The surface this nanobody covers on guanylate kinase, from a Bacillota bacterium, is made of two helical stretches, a short loop and a pair of strands. It mixes charged side chains with greasy and aromatic ones.

The target: MKRRGFLIVLSGPSSAGKSTLLDMVLKMDAELCYSVSATTRSPRAGEKHGVDYFFHTEEHFMKMAGEGALLEWANYCGNWYGTPRQYVMEAIAEGKTVITDVNIDGARQLRRTLPEGVFVFLMPPSLGELRKRIVARGADSEESMNMRLAAAAEEISAVVDYDYCILNDDLEKAARQLLAIIWAERCRVSRMEFPAVL

The starting nanobody: DVQLQASGGGSVQAGGSLRLSCVASQNDVKFYLMGWYRQVPGSQRERVALIGEVQTNYAGSVEGRFTISRDNAKNSIYLQMNNLKPEDSAVYYCRADSNKVYWGQGTQVTVSS

A model of the two together, with the target as the first chain:
């Protein structure tokens, strides 16, 4: 019995805990692969090319986008982000489950280009809790923090377009819920090819 | 050197439609990305719609109302703008990317309430 792979699309406000959740589930499921995003943002201290992002010039990124090398691409706070097509499509053809995080604009594009994907939204427990997490991760200017909060509120309003919503009030519980979704989705009959004699 | 000629701007009332055109001066230059930006005086140019070889990309404020299309034989792009709003009033610039980024001179769109 063969099984087609699929893409898990994780969205949520930037301080909802997506990166921590991703790190946890990738350790807990050996069949889960992470799709590293392309970006035009400059690397931050400690970020590595090919691990955190594929860092590109805007010129090279826009060429990738124009030539169809990205499954989705979107602008967020002045920088471009995109999902490389080849890695995802090859992994799916090999029967693997691929996970990536994208913003709501990117997820909207993926619903058109890869509708068999599974769209999961990571919800913070409240806007108050989200504000605390933004402050705790590193002090930005008050103006930058307010812009992030406004972007987060807009992103939360998009949850109704997703397949699943996970409330991240407990990281371990959120990880178990995400894994449960992934394991259930692997069992869909539509993803299976049955031999003639079962 | 490639020159981009934008046309089709004008004045319309809110709810109306316009169709912008942009034609490149050379048919033998391959552009991997083309599109439209717009600018209101005193502000920076903002992306409206981009079109590559496979996909289109829209600003959220215009998605569902604007449609970009491309005619590779003529090296031209078009922007169909429906259900126009006063906030769509701007100078619209076409863009094309090859080994360089090219910009047109722009065409004015004015939407009255």
């Amino acid at each position: 019995m063969k099984r087609r792979g699929f893409l898990i699309v994780l969205s949520g406000p930037s301080s909802a805990g997506k990166s921590t959740l991703l790190d946890m589930v990738l350790k807990m499921d050996a069949e889960l692969c992470y799709s590293v995003s392309a970006t035009t943002r400059s690397p931050r201290a400690g970020e590595k090319h090919g691990v955190d992002y594929f860092f590109h010039t805007e010129e090279h990124f826009m060429k990738m986008a124009g030539e169809g090398a990205l499954l989705e691409w979107a602008n967020y706070c002045g920088n471009w982000y995109g999902t490389p097509r080849q890695y995802v499509m090859e992994a799916i053809a090999e029967g693997k489950t691929v996970i990536t995080d994208v913003n709501i604009d990117g997820a909207r594009q993926l619903r058109r280009t890869l509708p068999e994907g599974v769209f999961v939204f990571l919800m913070p427990p409240s806007l108050g809790e989200l504000r605390k997490r933004i402050v705790a991760r590193g002090a930005d200017s008050e103006e930058s923090m307010n812009m992030r909060l406004a972007a987060a509120a807009e992103e939360i309003s998009a949850v109704v377009d997703y397949d699943y919503c996970i409330l991240n009030d407990d990281l371990e519980k959120a990880a178990r819920q995400l894994l449960a979704i992934i394991w259930a989705e692997r069992c869909r009959v539509s993803r299976m090819e049955f031999p003639a004699v079962l | 050197d490639v020159q981009l000629q934008a046309s089709g701007g004008g004045s319309v009332q809110a709810g109306g439609s316009l169709r912008l055109s942009c034609v490149a001066s050379q048919n033998d230059v391959k552009f991997y990305l083309m599109g439209w930006y717009r600018q209101v005086p005193g502000s920076q140019r903002e992306r409206v719609a981009l079109i590559g070889e496979v996909q289109t990309n829209y600003a959220g404020s215009v998605e569902g109302r604007f449609t970009i299309s491309r005619d590779n034989a003529k090296n031209s792009i078009y922007l169909q703008m429906n259900n126009l709003k006063p906030e769509d009033s701007a100078v619209y610039y076409c863009r094309a990317d090859s080994n360089k980024v090219y910009w047109g001179q722009g065409t004015q769109v004015t939407v009255s309430s």

Structures and outcomes here all come from computation, with each mutation's effect inferred from a predicted interface, never measured. Residues are numbered sequentially along each chain, without an antibody numbering scheme.

At the start, the binder's CDR1 loop rests on the target helix around M62, while CDR2 reaches target G66 and W73. Framework residue E63 forms salt bridges with the target's R108 and R112. Each round mutates the best design so far.

Does D to W at position 97, in CDR3, give the target a stronger predicted partner? Yes, a stronger one. The aspartate only grazes target M62, whereas the tryptophan lies against it. A broad ring plausibly suits that greasy methionine better than a small charged group does. W97 carries forward.

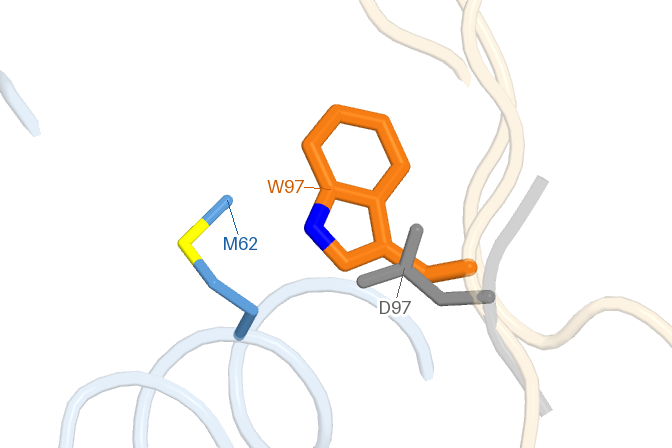
D to W at position 97 beside target M62, with the old side chain gray, the new one orange and target residues blue. Each close-up shows one of several predicted models, with close polar atoms joined by dashes; a bond that most other predictions lack is treated as absent in the text.

Is N to A at position 57, in CDR2, predicted to make this a weaker binder? Yes, weaker. The asparagine rests on target W73 and hydrogen-bonds to its backbone and to Q109. Alanine has no polar side chain for such bonds and touches W80 instead. The pose shifts, and binder R47 loses a salt bridge to target D105, suggesting that N57 helps hold the nanobody in position.

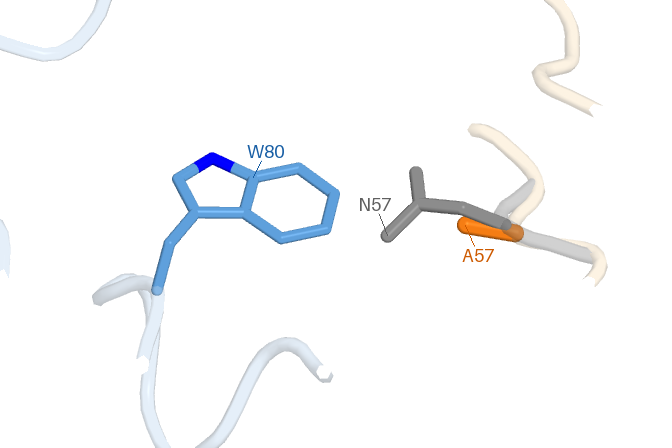
N to A at position 57 near target W80, with the old binder laid onto the new pose.

After L to I at position 50, in CDR2, does the modelled binder hold on more or less avidly? Less avidly, it seems. Leucine lightly brushes target M62, W73 and W80, while isoleucine settles against W73 alone. Binder Q55 also loses a hydrogen bond to target R85. Both side chains are equally large and greasy, so shape may be what matters.

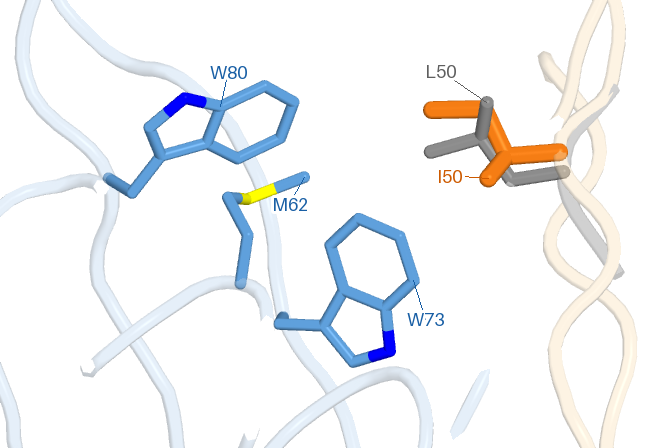
L to I at position 50, with target M62, W73 and W80.

Does predicted binding get worse or better with E to G at position 53, in CDR2? Worse, most likely. The backbone hydrogen bond to target G66 survives, and an awkward pairing of negative charges with E67 disappears. But so do the packing against E67 and the bond from binder Q55 to target R85. Glycine's flexibility may also loosen the loop.

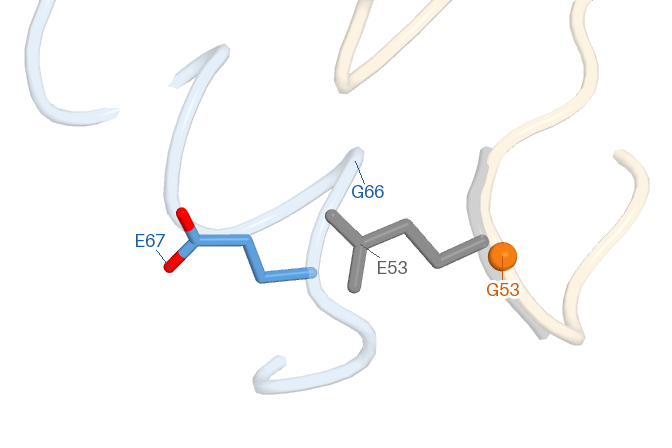
E to G at position 53, with target G66 and E67.

Is predicted binding increased, decreased or unchanged by L to F at position 50 together with Y to W at position 58, both in CDR2? Sharply decreased. The phenylalanine presses on target W73 and W80, and position 58 keeps its backbone hydrogen bond to R108. Those contacts don't explain the drop. Crowding by the bigger rings is possible, but neither mutation can be singled out.

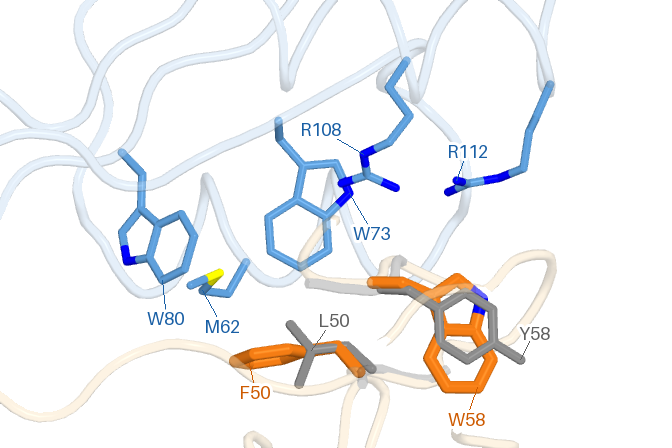
L to F at position 50 and Y to W at position 58, with target M62, W73, W80, R108 and R112.

With L to V at position 33, in CDR1, and G to V at position 52, in CDR2, is the binder expected to become less sticky? Yes, far less. Beforehand, L33 sits against target M62 and G66, and G52 just reaches G66. Afterward, the nanobody cannot be placed with confidence, so there are no new contacts to interpret.

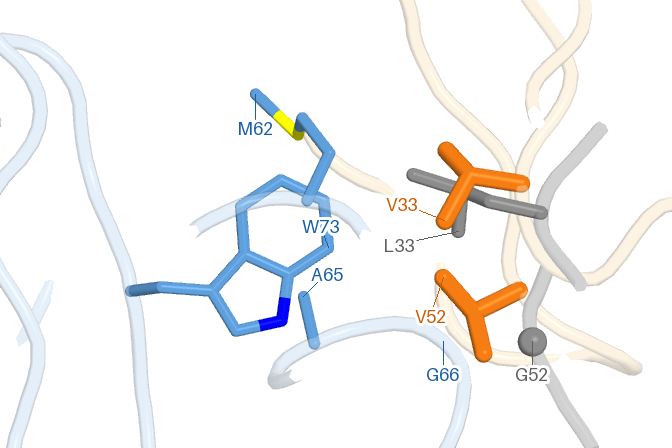
L to V at position 33 and G to V at position 52, with target M62, A65, G66 and W73.

Does L to V at position 33 alone give the target a stronger predicted partner? Yes, stronger. Valine keeps the contact with target M62 and gives up G66. Binder L50 now leans on target W80, and W97 gains a hydrogen bond to target E58, though a few other contacts go. The shorter side chain may let its neighbors settle closer, and V33 carries forward. This also implicates valine at 52 in the previous round, perhaps because only glycine fits so near the target's backbone.

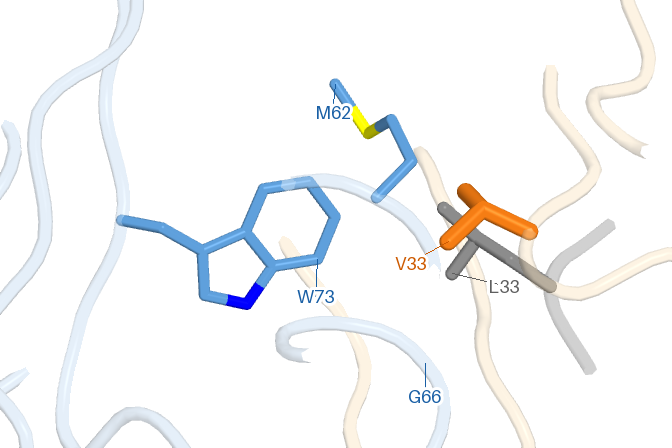
L to V at position 33, with target M62, G66 and W73.

Does S to I at position 98, in CDR3, weaken the modelled binding? Yes, it does. Serine and isoleucine both make only glancing contact with target E59, so the contacts offer no explanation. A greasy group may simply be poorly placed at this polar edge.

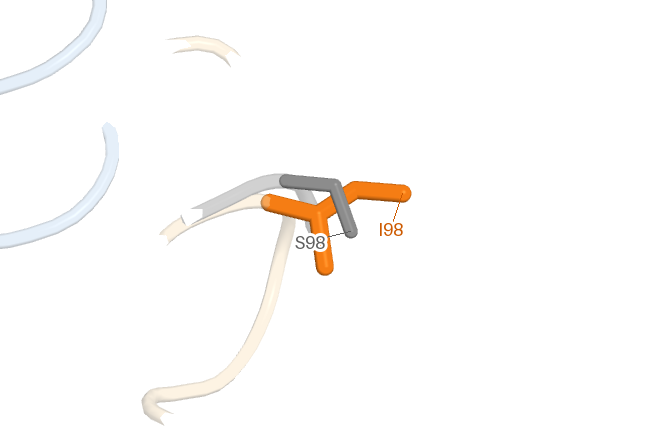
S to I at position 98, with no target residue close enough to be drawn.

After Q to S at position 55, in CDR2, and N to K at position 99, in CDR3, is the target bound more or less avidly? More avidly, the prediction suggests. Serine trades glutamine's hydrogen bonds to target W73 and the L70 backbone for one to the A65 backbone. Lysine lies along target E59, which asparagine hardly reached, and offers a complementary charge. Binder Y32 gains a hydrogen bond to E59 and contact with M62, while W97 reaches target W80. The credit can't be divided, and both mutations carry forward.

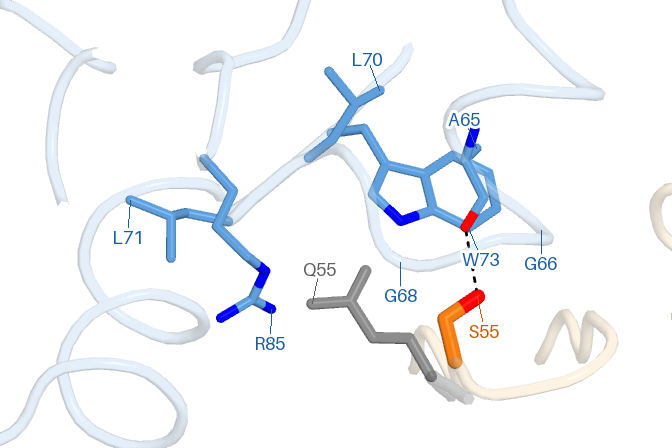
Q to S at position 55, with target A65, G66, G68, L70, L71, W73 and R85.

Is binding expected to get worse or better with L to N at position 50? Much worse, most likely. Leucine now touches both target W73 and W80, but asparagine keeps only W73, and binder N57 loses its hydrogen bond to target Q109. A polar amide seems ill suited to these rings. Since isoleucine also fell short, leucine's shape probably matters along with its greasiness.

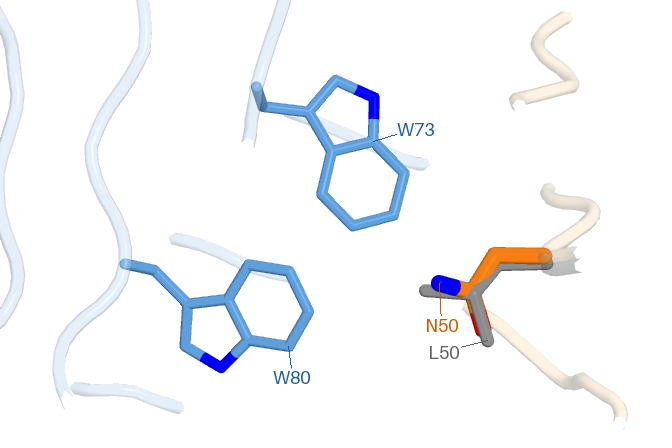
L to N at position 50, with target W73 and W80.

How should we classify the predicted effect on binding of N to Y at position 57 plus A to N at position 59, both in CDR2? Decreased. Tyrosine hydrogen-bonds to target D105 and rests on D105 and Q109, but gives up asparagine's hold on W73 and its bond to Q109. Position 59 scarcely meets target R108 either way. Losing those N57 bonds would fit the alanine result, although this pair doesn't isolate the cause.

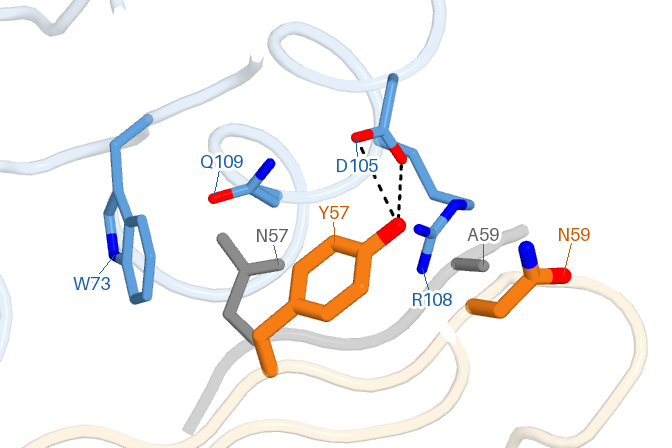
N to Y at position 57 and A to N at position 59, with target W73, D105, R108 and Q109.

With T to V at position 56, in CDR2, does the modelled binder become less sticky? No, it stays about equally sticky. Threonine only skims target R112, and the similarly shaped valine makes no lasting contact. The hydroxyl apparently contributes little, and T56 stays.

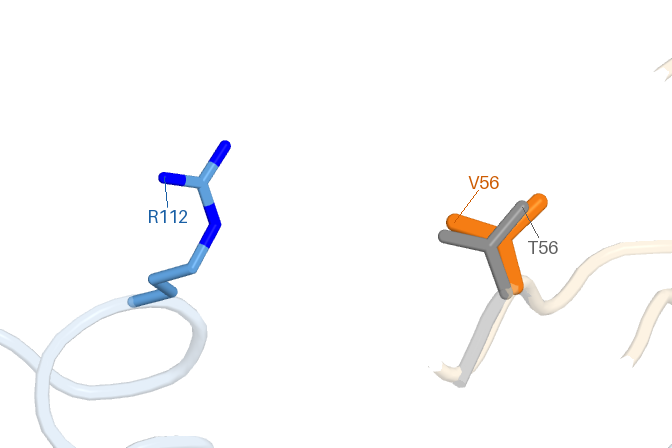
T to V at position 56, with target R112.

Would Y to G at position 32, in CDR1, give the target a stronger partner? No, a far weaker one is predicted. Tyrosine hydrogen-bonds to target E59 and spreads across E59, M62 and K63. With glycine, the nanobody takes a different pose, in which this residue makes a backbone hydrogen bond to G66. The cause could be the missing side chain, a floppier loop, or both.

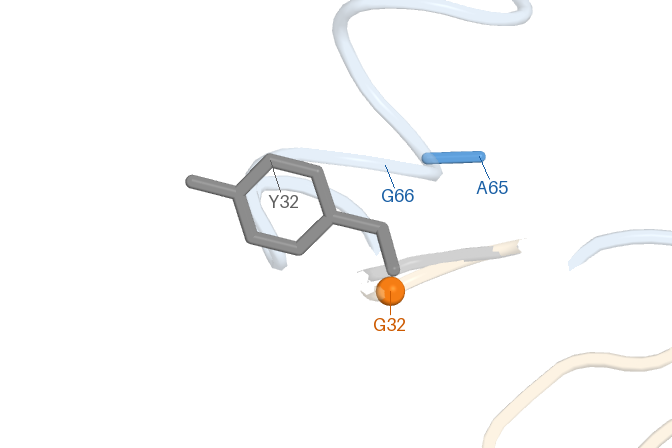
Y to G at position 32 near target A65 and G66, with the old binder laid onto the new pose.

Does Y to D at position 32 make this a weaker binder? No, predicted binding is essentially unchanged. Aspartate drops the contacts with target E59 and M62 but stays against K63, whose positive charge may compensate. The ring is evidently dispensable, so glycine's problem may have been flexibility or having no side chain at all. Y32 stays.

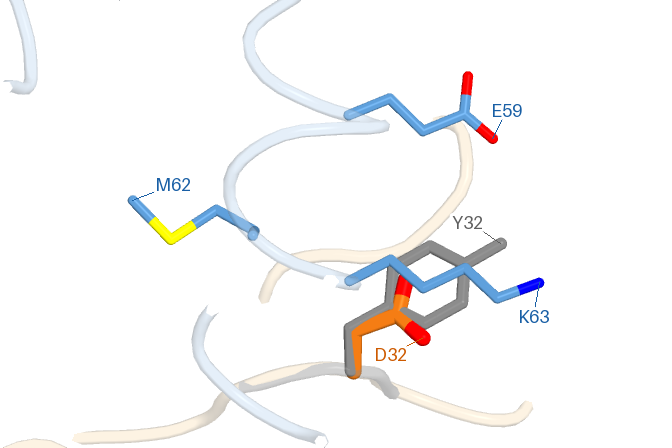
Y to D at position 32, with target E59, M62 and K63.

After K to I at position 99, is the computed binding more or less avid? Apparently neither. Isoleucine lies against target E59 just as lysine does, which suggests that the contact matters more here than the charge. K99 stays.

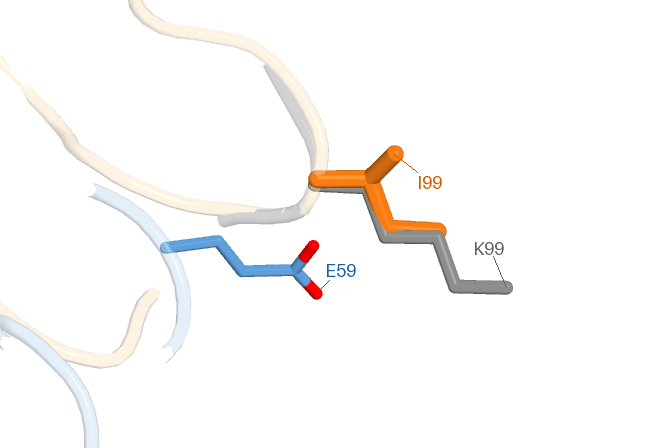
K to I at position 99, with target E59.

Does predicted binding get worse or better with E to K at position 53? Most likely neither. Both residues make the same backbone hydrogen bond to target G66, so reversing the charge changes little. That fits the idea that glycine's earlier cost came from loosening the loop, though the surrounding design has since changed. E53 stays.

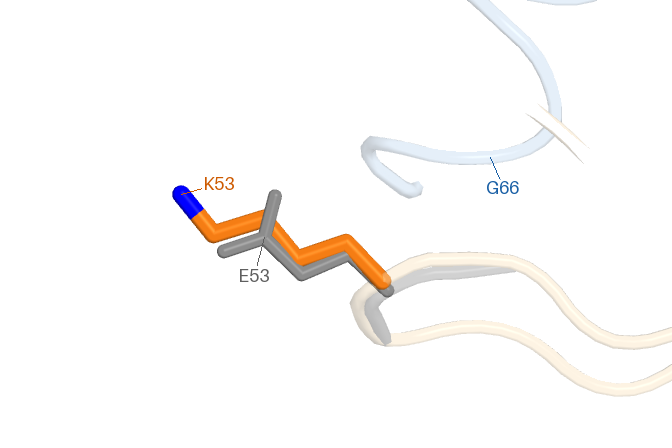
E to K at position 53, with target G66.

The best design overall carries four mutations: L to V at position 33, Q to S at position 55, D to W at position 97 and N to K at position 99. It is predicted to bind far better than the starting nanobody, with a confidently modelled interface.

Its sequence: DVQLQASGGGSVQAGGSLRLSCVASQNDVKFYVMGWYRQVPGSQRERVALIGEVSTNYAGSVEGRFTISRDNAKNSIYLQMNNLKPEDSAVYYCRAWSKKVYWGQGTQVTVSS

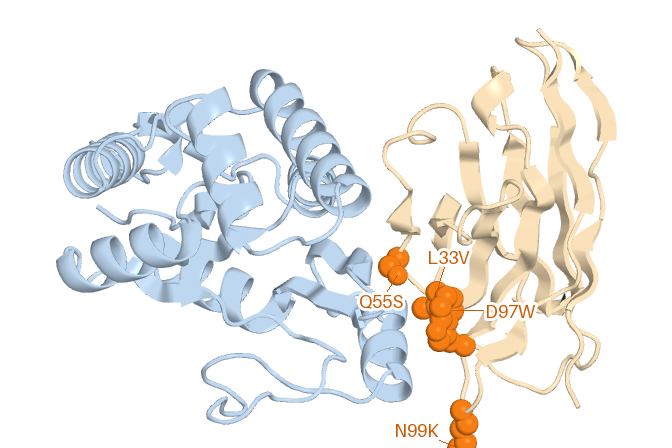
The final complex, with the target pale blue, the binder pale orange and side chains that differ from the start as orange spheres.

So what does this target want? The predictions favor well-fitted hydrophobic side chains over its M62, W73 and W80: a large tryptophan at binder position 97, a compact valine at 33 and leucine at 50. Around them, they favor asparagine at 57, bonding to the target's W73 backbone and Q109. Serine at 55, bonding to the target's A65 backbone, is favored as a pair with lysine at 99. The binder's R47 and E63 supply salt bridges, to target D105 and to R108 and R112 respectively, though neither was varied.

There is room to choose at binder positions 32 (tyrosine or aspartate), 53 (glutamate or lysine), 56 (threonine or valine) and 99 (lysine or isoleucine). The predictions argue against glycine at 32 or 53, isoleucine or asparagine at 50, alanine at 57 and isoleucine at 98. They also disfavor the paired changes at 50 and 58 and at 57 and 59, and suggest leaving glycine at 52, where the binder passes close to the target's G66.